Mutating a minibinder against a MarR-type protein

The target was an HTH marR-type domain-containing protein from unclassified Spirochaetota.

Target sequence: MFSYRINNFPQFIKKVFYDHDISKLDLGINRTQTNILMFVSENSEKSMSEISLMTGLEKSSFTRSVDYLVKNEFITRNSSENDRRIVKLSLTNKGIKAAKLIKNDFDEFLESLISDFSEKDKKDFFESLDGTSKYINRILDGNKKMTAAKQHFLE

Starting binder: MLFAQFPKIVAWIVATAKSEEDVLSLVDDFKEALADADDEDLPGFFENLERRSLREFRRKQRQ

The two are predicted to dock like this:
């Protein structure tokens, strides 16, 4: 039975992953650009096409945001040695510094959401997130394993 | 960092939904949660969320 085991999941996702406002950091990048930058920081082996599909962004919005990040020297485009048509994204030194600032600010934001939890409850909360994330990843990897030869997952 | 959570949101919708109507209703729950957001990239994101969640749900139904 899977119905609504996490009934407030949309509100939880909004609270944790959308309500964090990084404009205060004054990095000259918007929310979409920030999401792409942080995704590249965590997924350096992924192609530009894979990152586009995994963020759910419309292709034109993704492309404009990547162009901005390249122009402003947060990331670079690199052709794959195995296939020149495959473009990979990587952080510059400026991009690395920005990603660290964003991560630290997000960690502070997350801590502020649970600041009134006991130390035991904070530990339990993070352990639960890690456990849930692992199961979600196992489900997604199983689907990828089934369709790896077809690549339909990424379309 | 909402956009980076796209695959996890799709996985949650597909695991929770019992029908295609449920898929659409769950996508609407995300739209409602973000109804006050003024973000030009959200409409396209929700369109992609619906399309991808329906596709993955249909695949799951075929086993």
């Amino acid at each position: 039975m899977f119905s609504y085991r996490i009934n407030n999941f949309p509100q939880f996702i909004k609270k944790v992953f959308y309500d964090h406002d990084i404009s205060k950091l004054d990095l000259g990048i918007n929310r979409t650009q920030t999401n792409i930058l942080m995704f590249v920081s965590e997924n350096s082996e992924k192609s530009m096409s894979e990152i586009s599909l995994m963020t759910g962004l419309e292709k034109s919005s993704f492309t404009r945001s990547v162009d901005y990040l390249v122009k402003n020297e947060f990331i670079t485009r690199n052709s794959s040695e195995n296939d020149r048509r495959i473009v990979k994204l990587s952080l510059t030194n400026k991009g690395i510094k920005a990603a660290k600032l964003i991560k630290n600010d997000f960690d502070e934001f997350l801590e502020s959401l649970i600041s009134d939890f006991s130390e035991k409850d904070k530990k339990d909360f993070f352990e639960s997130l890690d456990g849930t994330s692992k199961y979600i990843n196992r489900i997604l990897d199983g689907n990828k394993k089934m369709t790896a030869a077809k690549q339909h997952f990424l379309e | 960092m909402l956009f980076a959570q796209f695959p996890k949101i799709v996985a949650w919708i597909v695991a929770t939904a019992k029908s295609e109507e449920d898929v659409l209703s769950l996508v609407d729950d995300f739209k409602e949660a973000l109804a006050d957001a003024d973000d030009e990239d959200l409409p396209g994101f929700f369109e992609n969320l619906e399309r991808r969640s329906l596709r993955e749900f249909r695949r799951k139904q075929r086993q």

All structures and binding changes here were computed from modelled interfaces, not measured.

1. The first round combined F3L, W12Y and D41H. Binder Phe3 lay against target Thr32, Asn35, Thr55 and Leu57, Trp12 against target Phe9 and Pro10, and Asp41 hydrogen-bonded to target Thr32 and Ser61. These mutations made for a worse predicted binder, so the starting design stayed. Leu3 no longer reached Thr32, and Tyr12 traded Pro10 for target Ile6. His41 kept the hydrogen bonds, but binder Asp39 lost its salt bridge to target Arg31, perhaps because the neighbouring loop was disturbed.

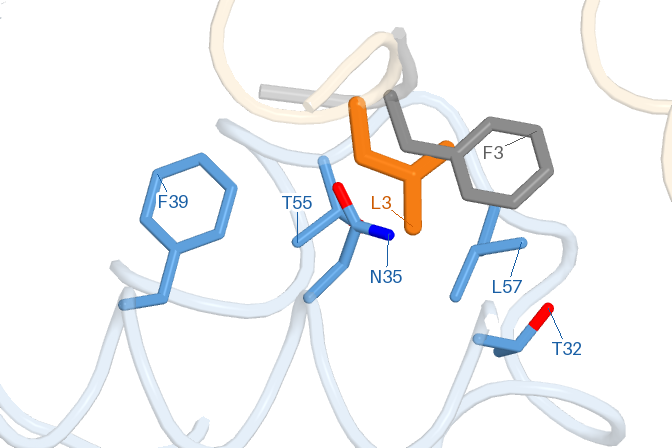
F3L beside target Thr32, Asn35, Thr55 and Leu57, with the old side chain gray, the new one orange and target residues blue. The close-ups each come from a single predicted structure, whose polar contacts are dashed; the text counts only contacts that most of the models share.

2. Next came Q5M, P7R and R59W. Binder Gln5 rested on target Phe17, Pro7 on target Met54, and Arg59 only grazed target Thr147. Of the variant and the starting design, the better predicted binder was the variant, and all three mutations were carried forward. Met5 and Arg7 kept the same partners, while Trp59 found no lasting contact. Greasy methionine may suit an aromatic ring better than glutamine does, though no mutation was tested alone.

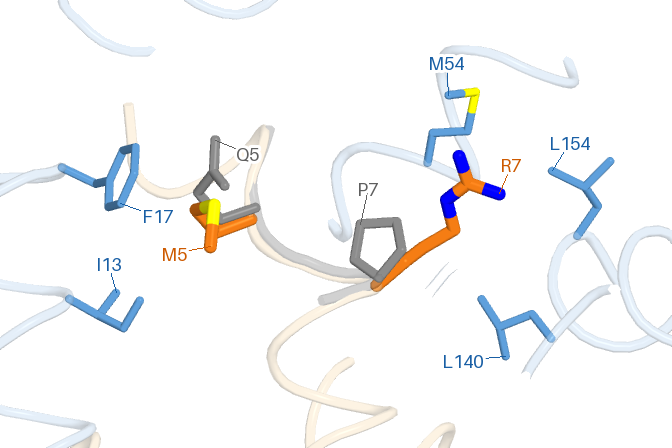
P7R and Q5M with target Ile13, Phe17 and Met54.

3. R7V, W12V and L42N changed binder residues touching target Met54, Phe9 and Tyr18, respectively. The predicted verdict was sharply reduced binding. The model could not place this variant reliably. Shorter side chains and a polar replacement for leucine plausibly removed too much hydrophobic contact.

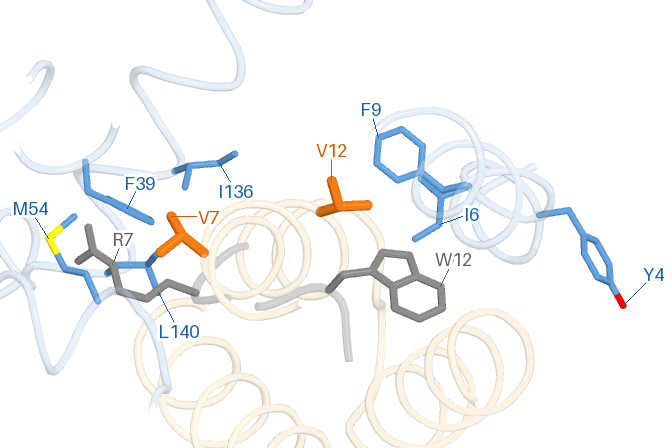
R7V and W12V with target Ile6, Phe9 and Met54.

4. This round tried A4K, R7P and W59R. Binder Ala4 sat against target Phe39 and Arg7 against target Met54, while Trp59 had no regular partner. The prediction was a large regression from the best design so far, with no trustworthy docked structure. Pro7 and Arg59 had both been tolerated in the starting design, so suspicion fell on lysine's charge beside Phe39, without proof.

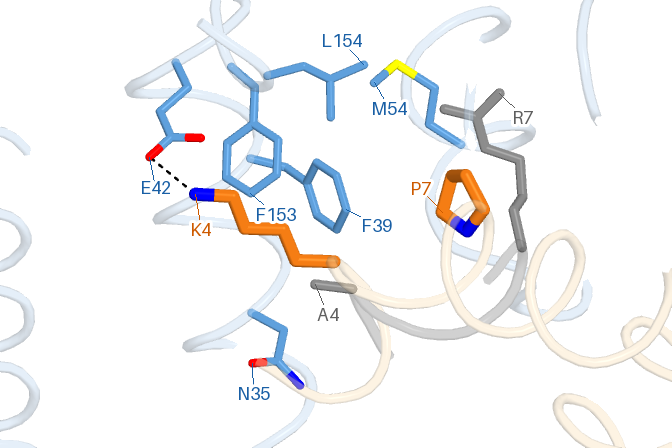
A4K and R7P with target Asn35, Phe39 and Met54.

5. A4E, D29E and R52K went in together. Binder Ala4 touched target Phe39, Asp29 touched target Pro10, and Arg52 brushed target Leu53 and Glu155. In the model, the variant performed far worse than the best design so far. Both new glutamates made only glancing contact, and Lys52 made nothing consistent. Binder Leu2 and Phe3 lost backbone hydrogen bonds to target Phe17 and Asn35, suggesting that a charge at position 4 might unsettle the binder's N-terminus.

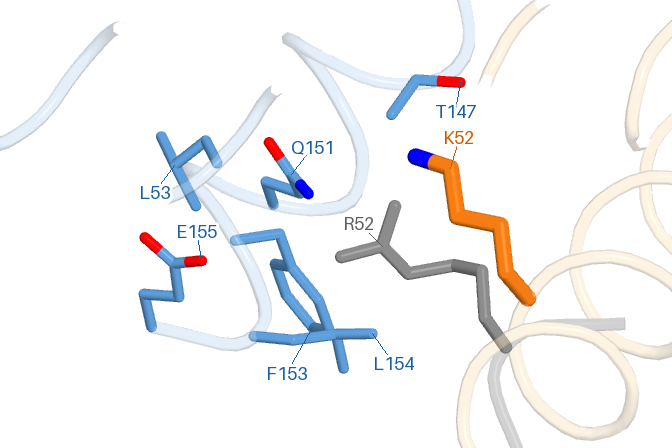
R52K with target Leu53 and Glu155.

6. M5F alone replaced the binder methionine lying on target Phe17. It made for a much worse predicted binder. Phe5 still met Phe17, but the backbone hydrogen bonds from binder Leu2 to Phe17 and from Phe3 to target Asn35 disappeared. The rigid ring probably displaced the N-terminus where flexible methionine had fitted.

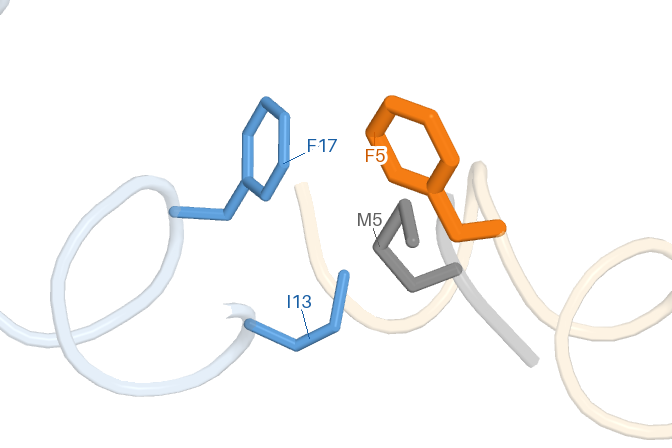
M5F with target Ile13 and Phe17.

7. F30H altered the binder ring covering target Phe9, Pro10 and Ile13. Between this variant and the best design so far, the model strongly preferred the latter. No dependable binding arrangement emerged. Histidine is smaller and more polar, and was probably a poor match for this hydrophobic patch.

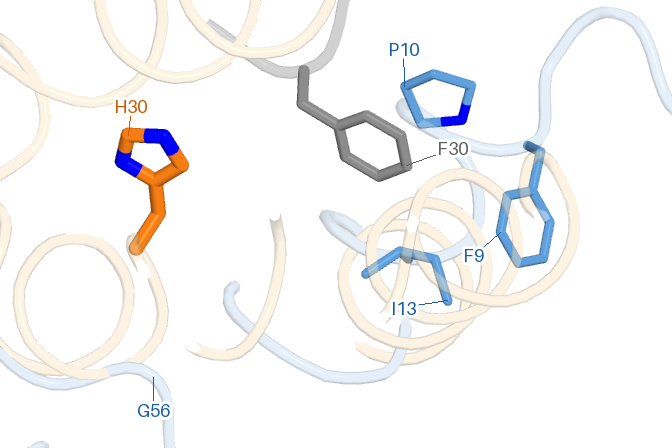
F30H, overlaid on the earlier design's pose, with target Phe9, Pro10 and Ile13.

8. L2R, F6I and D36Q followed. Binder Leu2 touched target Tyr18 and shared a backbone hydrogen bond with target Phe17, Phe6 spanned target Met54, Thr55 and Gly56, and Asp36 skimmed target Lys14. The computed verdict was greatly reduced binding, and the variant's position on the target was uncertain. Either charging a hydrophobic contact or removing the ring could have been responsible.

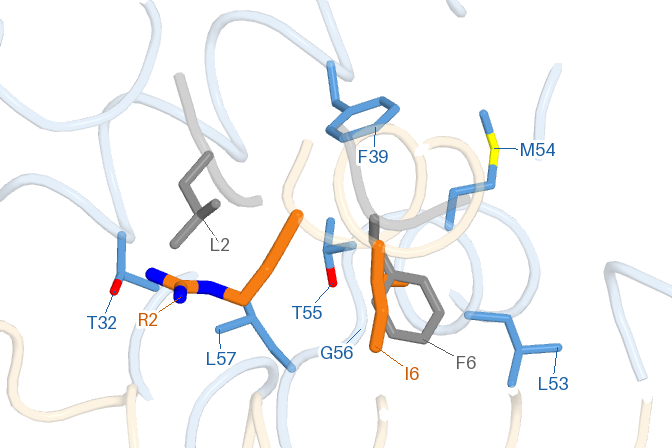
L2R and F6I, overlaid on the earlier design's pose, with target Met54, Thr55 and Gly56.

9. This round combined F6K, F30Y and R55K. Binder Phe6 covered target Met54 through Gly56, Phe30 covered target Phe9, Pro10 and Ile13, and Arg55 formed a salt bridge with target Glu155. The result was a steep predicted step back from the best design so far, without a credible complex. Burying a charge or a hydroxyl where phenylalanine had been was a likely cost, though their effects could not be separated.

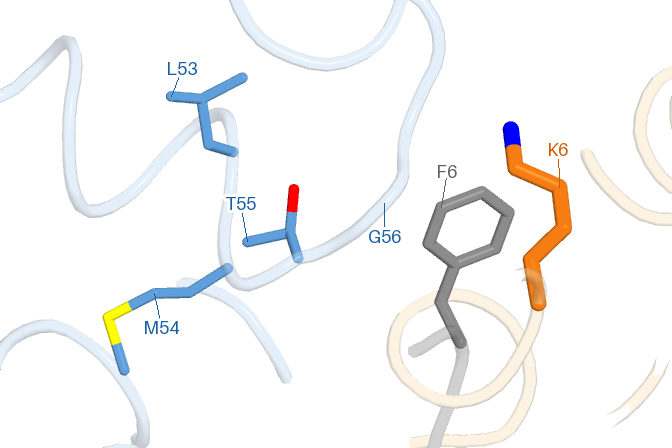
F6K with target Met54, Thr55 and Gly56.

10. Next were F6V, T16A and F45Y. Binder Phe6 lay along target Met54 through Gly56, Thr16 touched target Tyr4, and Phe45 rested on Gly56. The variant was predicted to perform worse than the best design so far. Tyr45 kept its contact, but Ala16 lost Tyr4, Val6 reached only Gly56, and binder Arg7 left Met54. Smaller side chains probably covered too little surface.

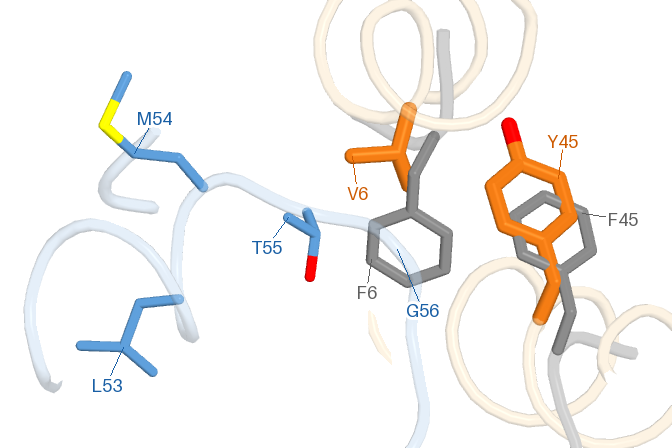
F6V and F45Y with target Met54, Thr55 and Gly56.

11. L34F changed the binder leucine in the second helix that touched target Lys14 and Tyr18. It made for a better predicted binder and was kept. Phe34 held both partners, while binder Asp36 gained a salt bridge to Lys14, Ala33 reached target Gln11, and Leu2 regained a backbone hydrogen bond to target Asn35. The broader ring probably fitted more snugly against the tyrosine and the lysine's hydrocarbon stem.

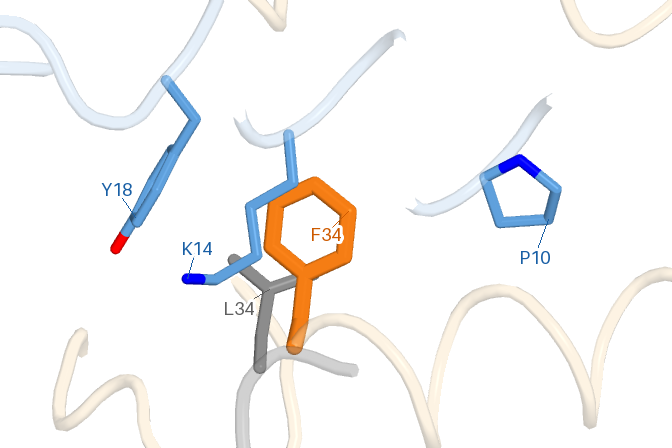
L34F with target Pro10, Lys14 and Tyr18.

12. R7E, F30P and D41P came next. Binder Arg7 touched target Met54, Phe30 covered target Phe9, Pro10 and Ile13, and Asp41 hydrogen-bonded to target Thr32 and Ser61. Of the two designs, the best design so far was the better predicted binder by a wide margin. The variant could not be docked convincingly. The prolines removed a ring and a hydrogen-bonding side chain, and may also have distorted their helices.

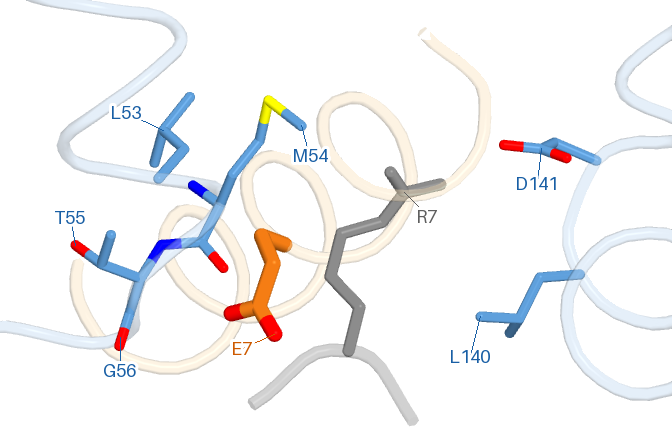
R7E, overlaid on the earlier design's pose, with target Met54, Thr55 and Gly56.

13. F6L alone changed the binder ring spanning target Met54, Thr55 and Gly56. The predicted verdict was reduced binding. Leu6 kept Thr55 and Gly56, but both it and binder Arg7 lost Met54. Hydrophobicity alone was apparently insufficient, and this stretch seemed to need phenylalanine's reach and flat face.

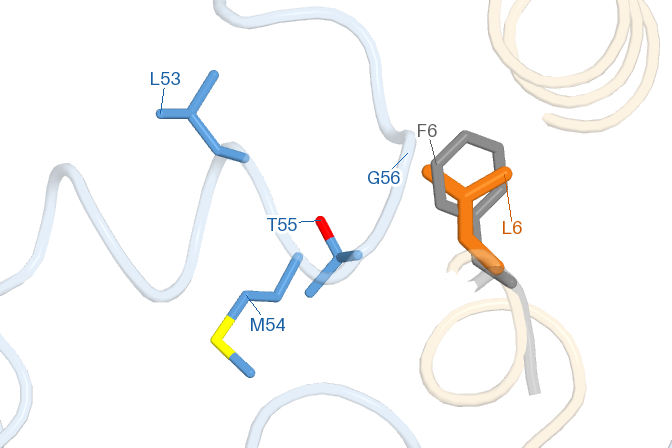
F6L with target Met54, Thr55 and Gly56.

14. M1E replaced the binder's first residue, which nestled against target Thr34, Asn35 and Met38. The model showed a regression from the best design so far. Glu1 only brushed target Phe17, His20, Asn35 and Phe106. A carboxylate was probably less suited than methionine to these largely nonpolar surroundings.

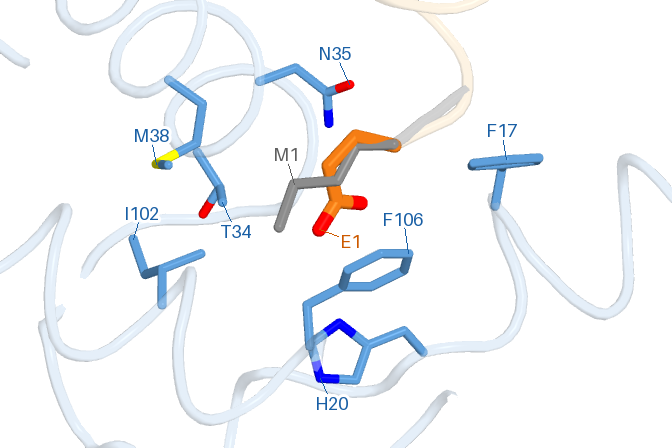
M1E with target Phe17, Thr34, Asn35, Met38 and Phe106.

15. This round tried A4M, E47R and W59R. Binder Ala4 touched target Phe39, while Glu47 and Trp59 had no persistent partners. The variant was predicted to outperform the best design so far, and all three mutations were kept. Met4 contacted target Met38 and Phe39 and made a backbone hydrogen bond to target Asn35, Arg47 formed a salt bridge with target Glu58, and Arg59 grazed target Leu140. Binder Met1 moved toward target Phe17 and Phe106. Fuller hydrophobic packing and the complementary charge could both have helped.

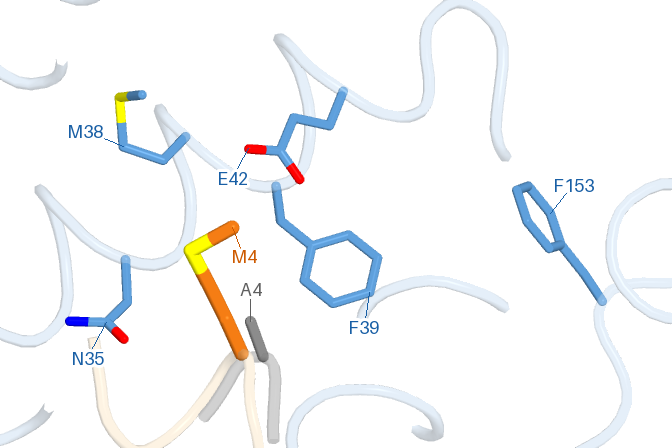
A4M with target Asn35, Met38 and Phe39.

16. F45R replaced the binder ring resting on target Gly56. It made for a far worse predicted binder. Arg45 hydrogen-bonded to the backbone of target Thr55 and touched target Leu57, but binder Met1 and Phe3 lost backbone hydrogen bonds to target Phe17 and Asn35. Glycine leaves the backbone exposed for a flat ring to cover, and losing that fit probably loosened the nearby N-terminus.

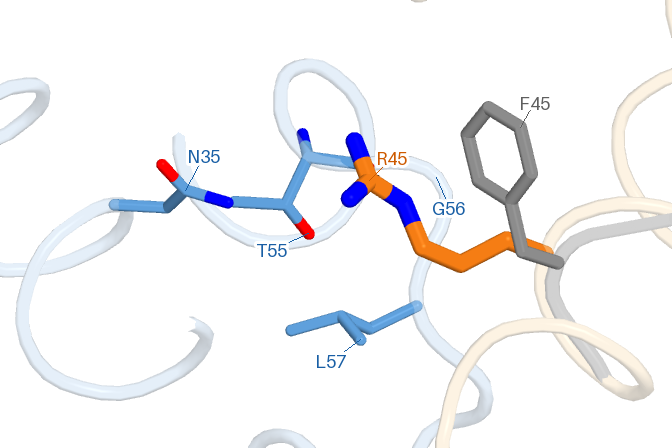
F45R with target Asn35, Thr55, Gly56 and Leu57.

17. F6L, I9V and A11Y were combined. Binder Phe6 covered target Met54 through Gly56, Ile9 grazed target Ile13, and Ala11 sat against target Ile136 and Leu140. Of this variant and the best design so far, the latter was by far the better predicted binder. The binder shifted on the target, Leu6 again missed Met54, and Tyr11 lost Ile136, while Val9 still grazed Ile13. F6L had already been unfavorable alone, and bulky tyrosine may have added crowding.

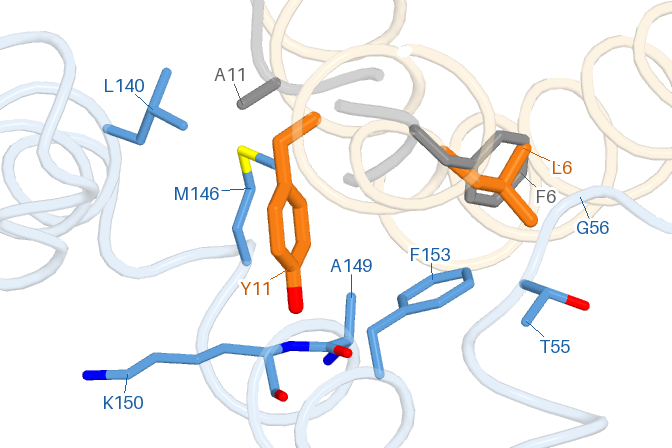
A11Y and F6L with target Thr55, Gly56 and Leu140.

The best design overall came from round 15, carrying A4M, Q5M, P7R, L34F and E47R, with position 59 back to arginine. It had a confidently modelled interface and was predicted to bind far better than the starting design.

Final binder: MLFMMFRKIVAWIVATAKSEEDVLSLVDDFKEAFADADDEDLPGFFRNLERRSLREFRRKQRQ

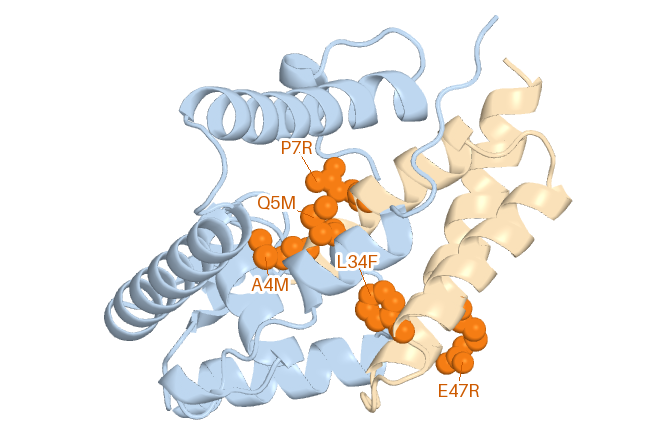
The final complex, with the target pale blue, the binder pale orange and side chains that differ from the start as orange spheres.

For this target, the predictions favor a binder N-terminus held by backbone hydrogen bonds to target Phe17 and Asn35. Methionines at binder positions 1, 4 and 5 suit the nonpolar surface of target Phe17, Met38, Phe39 and Phe106, although Met4 and Met5 arrived alongside other mutations.

Single mutations support phenylalanine at binder positions 6 and 45 over target Met54 to Gly56, at 30 over target Phe9, Pro10 and Ile13, and at 34 against target Lys14 and Tyr18. The best model also paired binder Asp36, Asp39 and Arg47 with target Lys14, Arg31 and Glu58, though these salt bridges were never tested individually.

The predictions argue against charges at binder positions 1 and 45, a ring at 5, a smaller side chain at 6 and a polar ring at 30. Less certainly, they also disfavor charge at 4 and bulk at 11.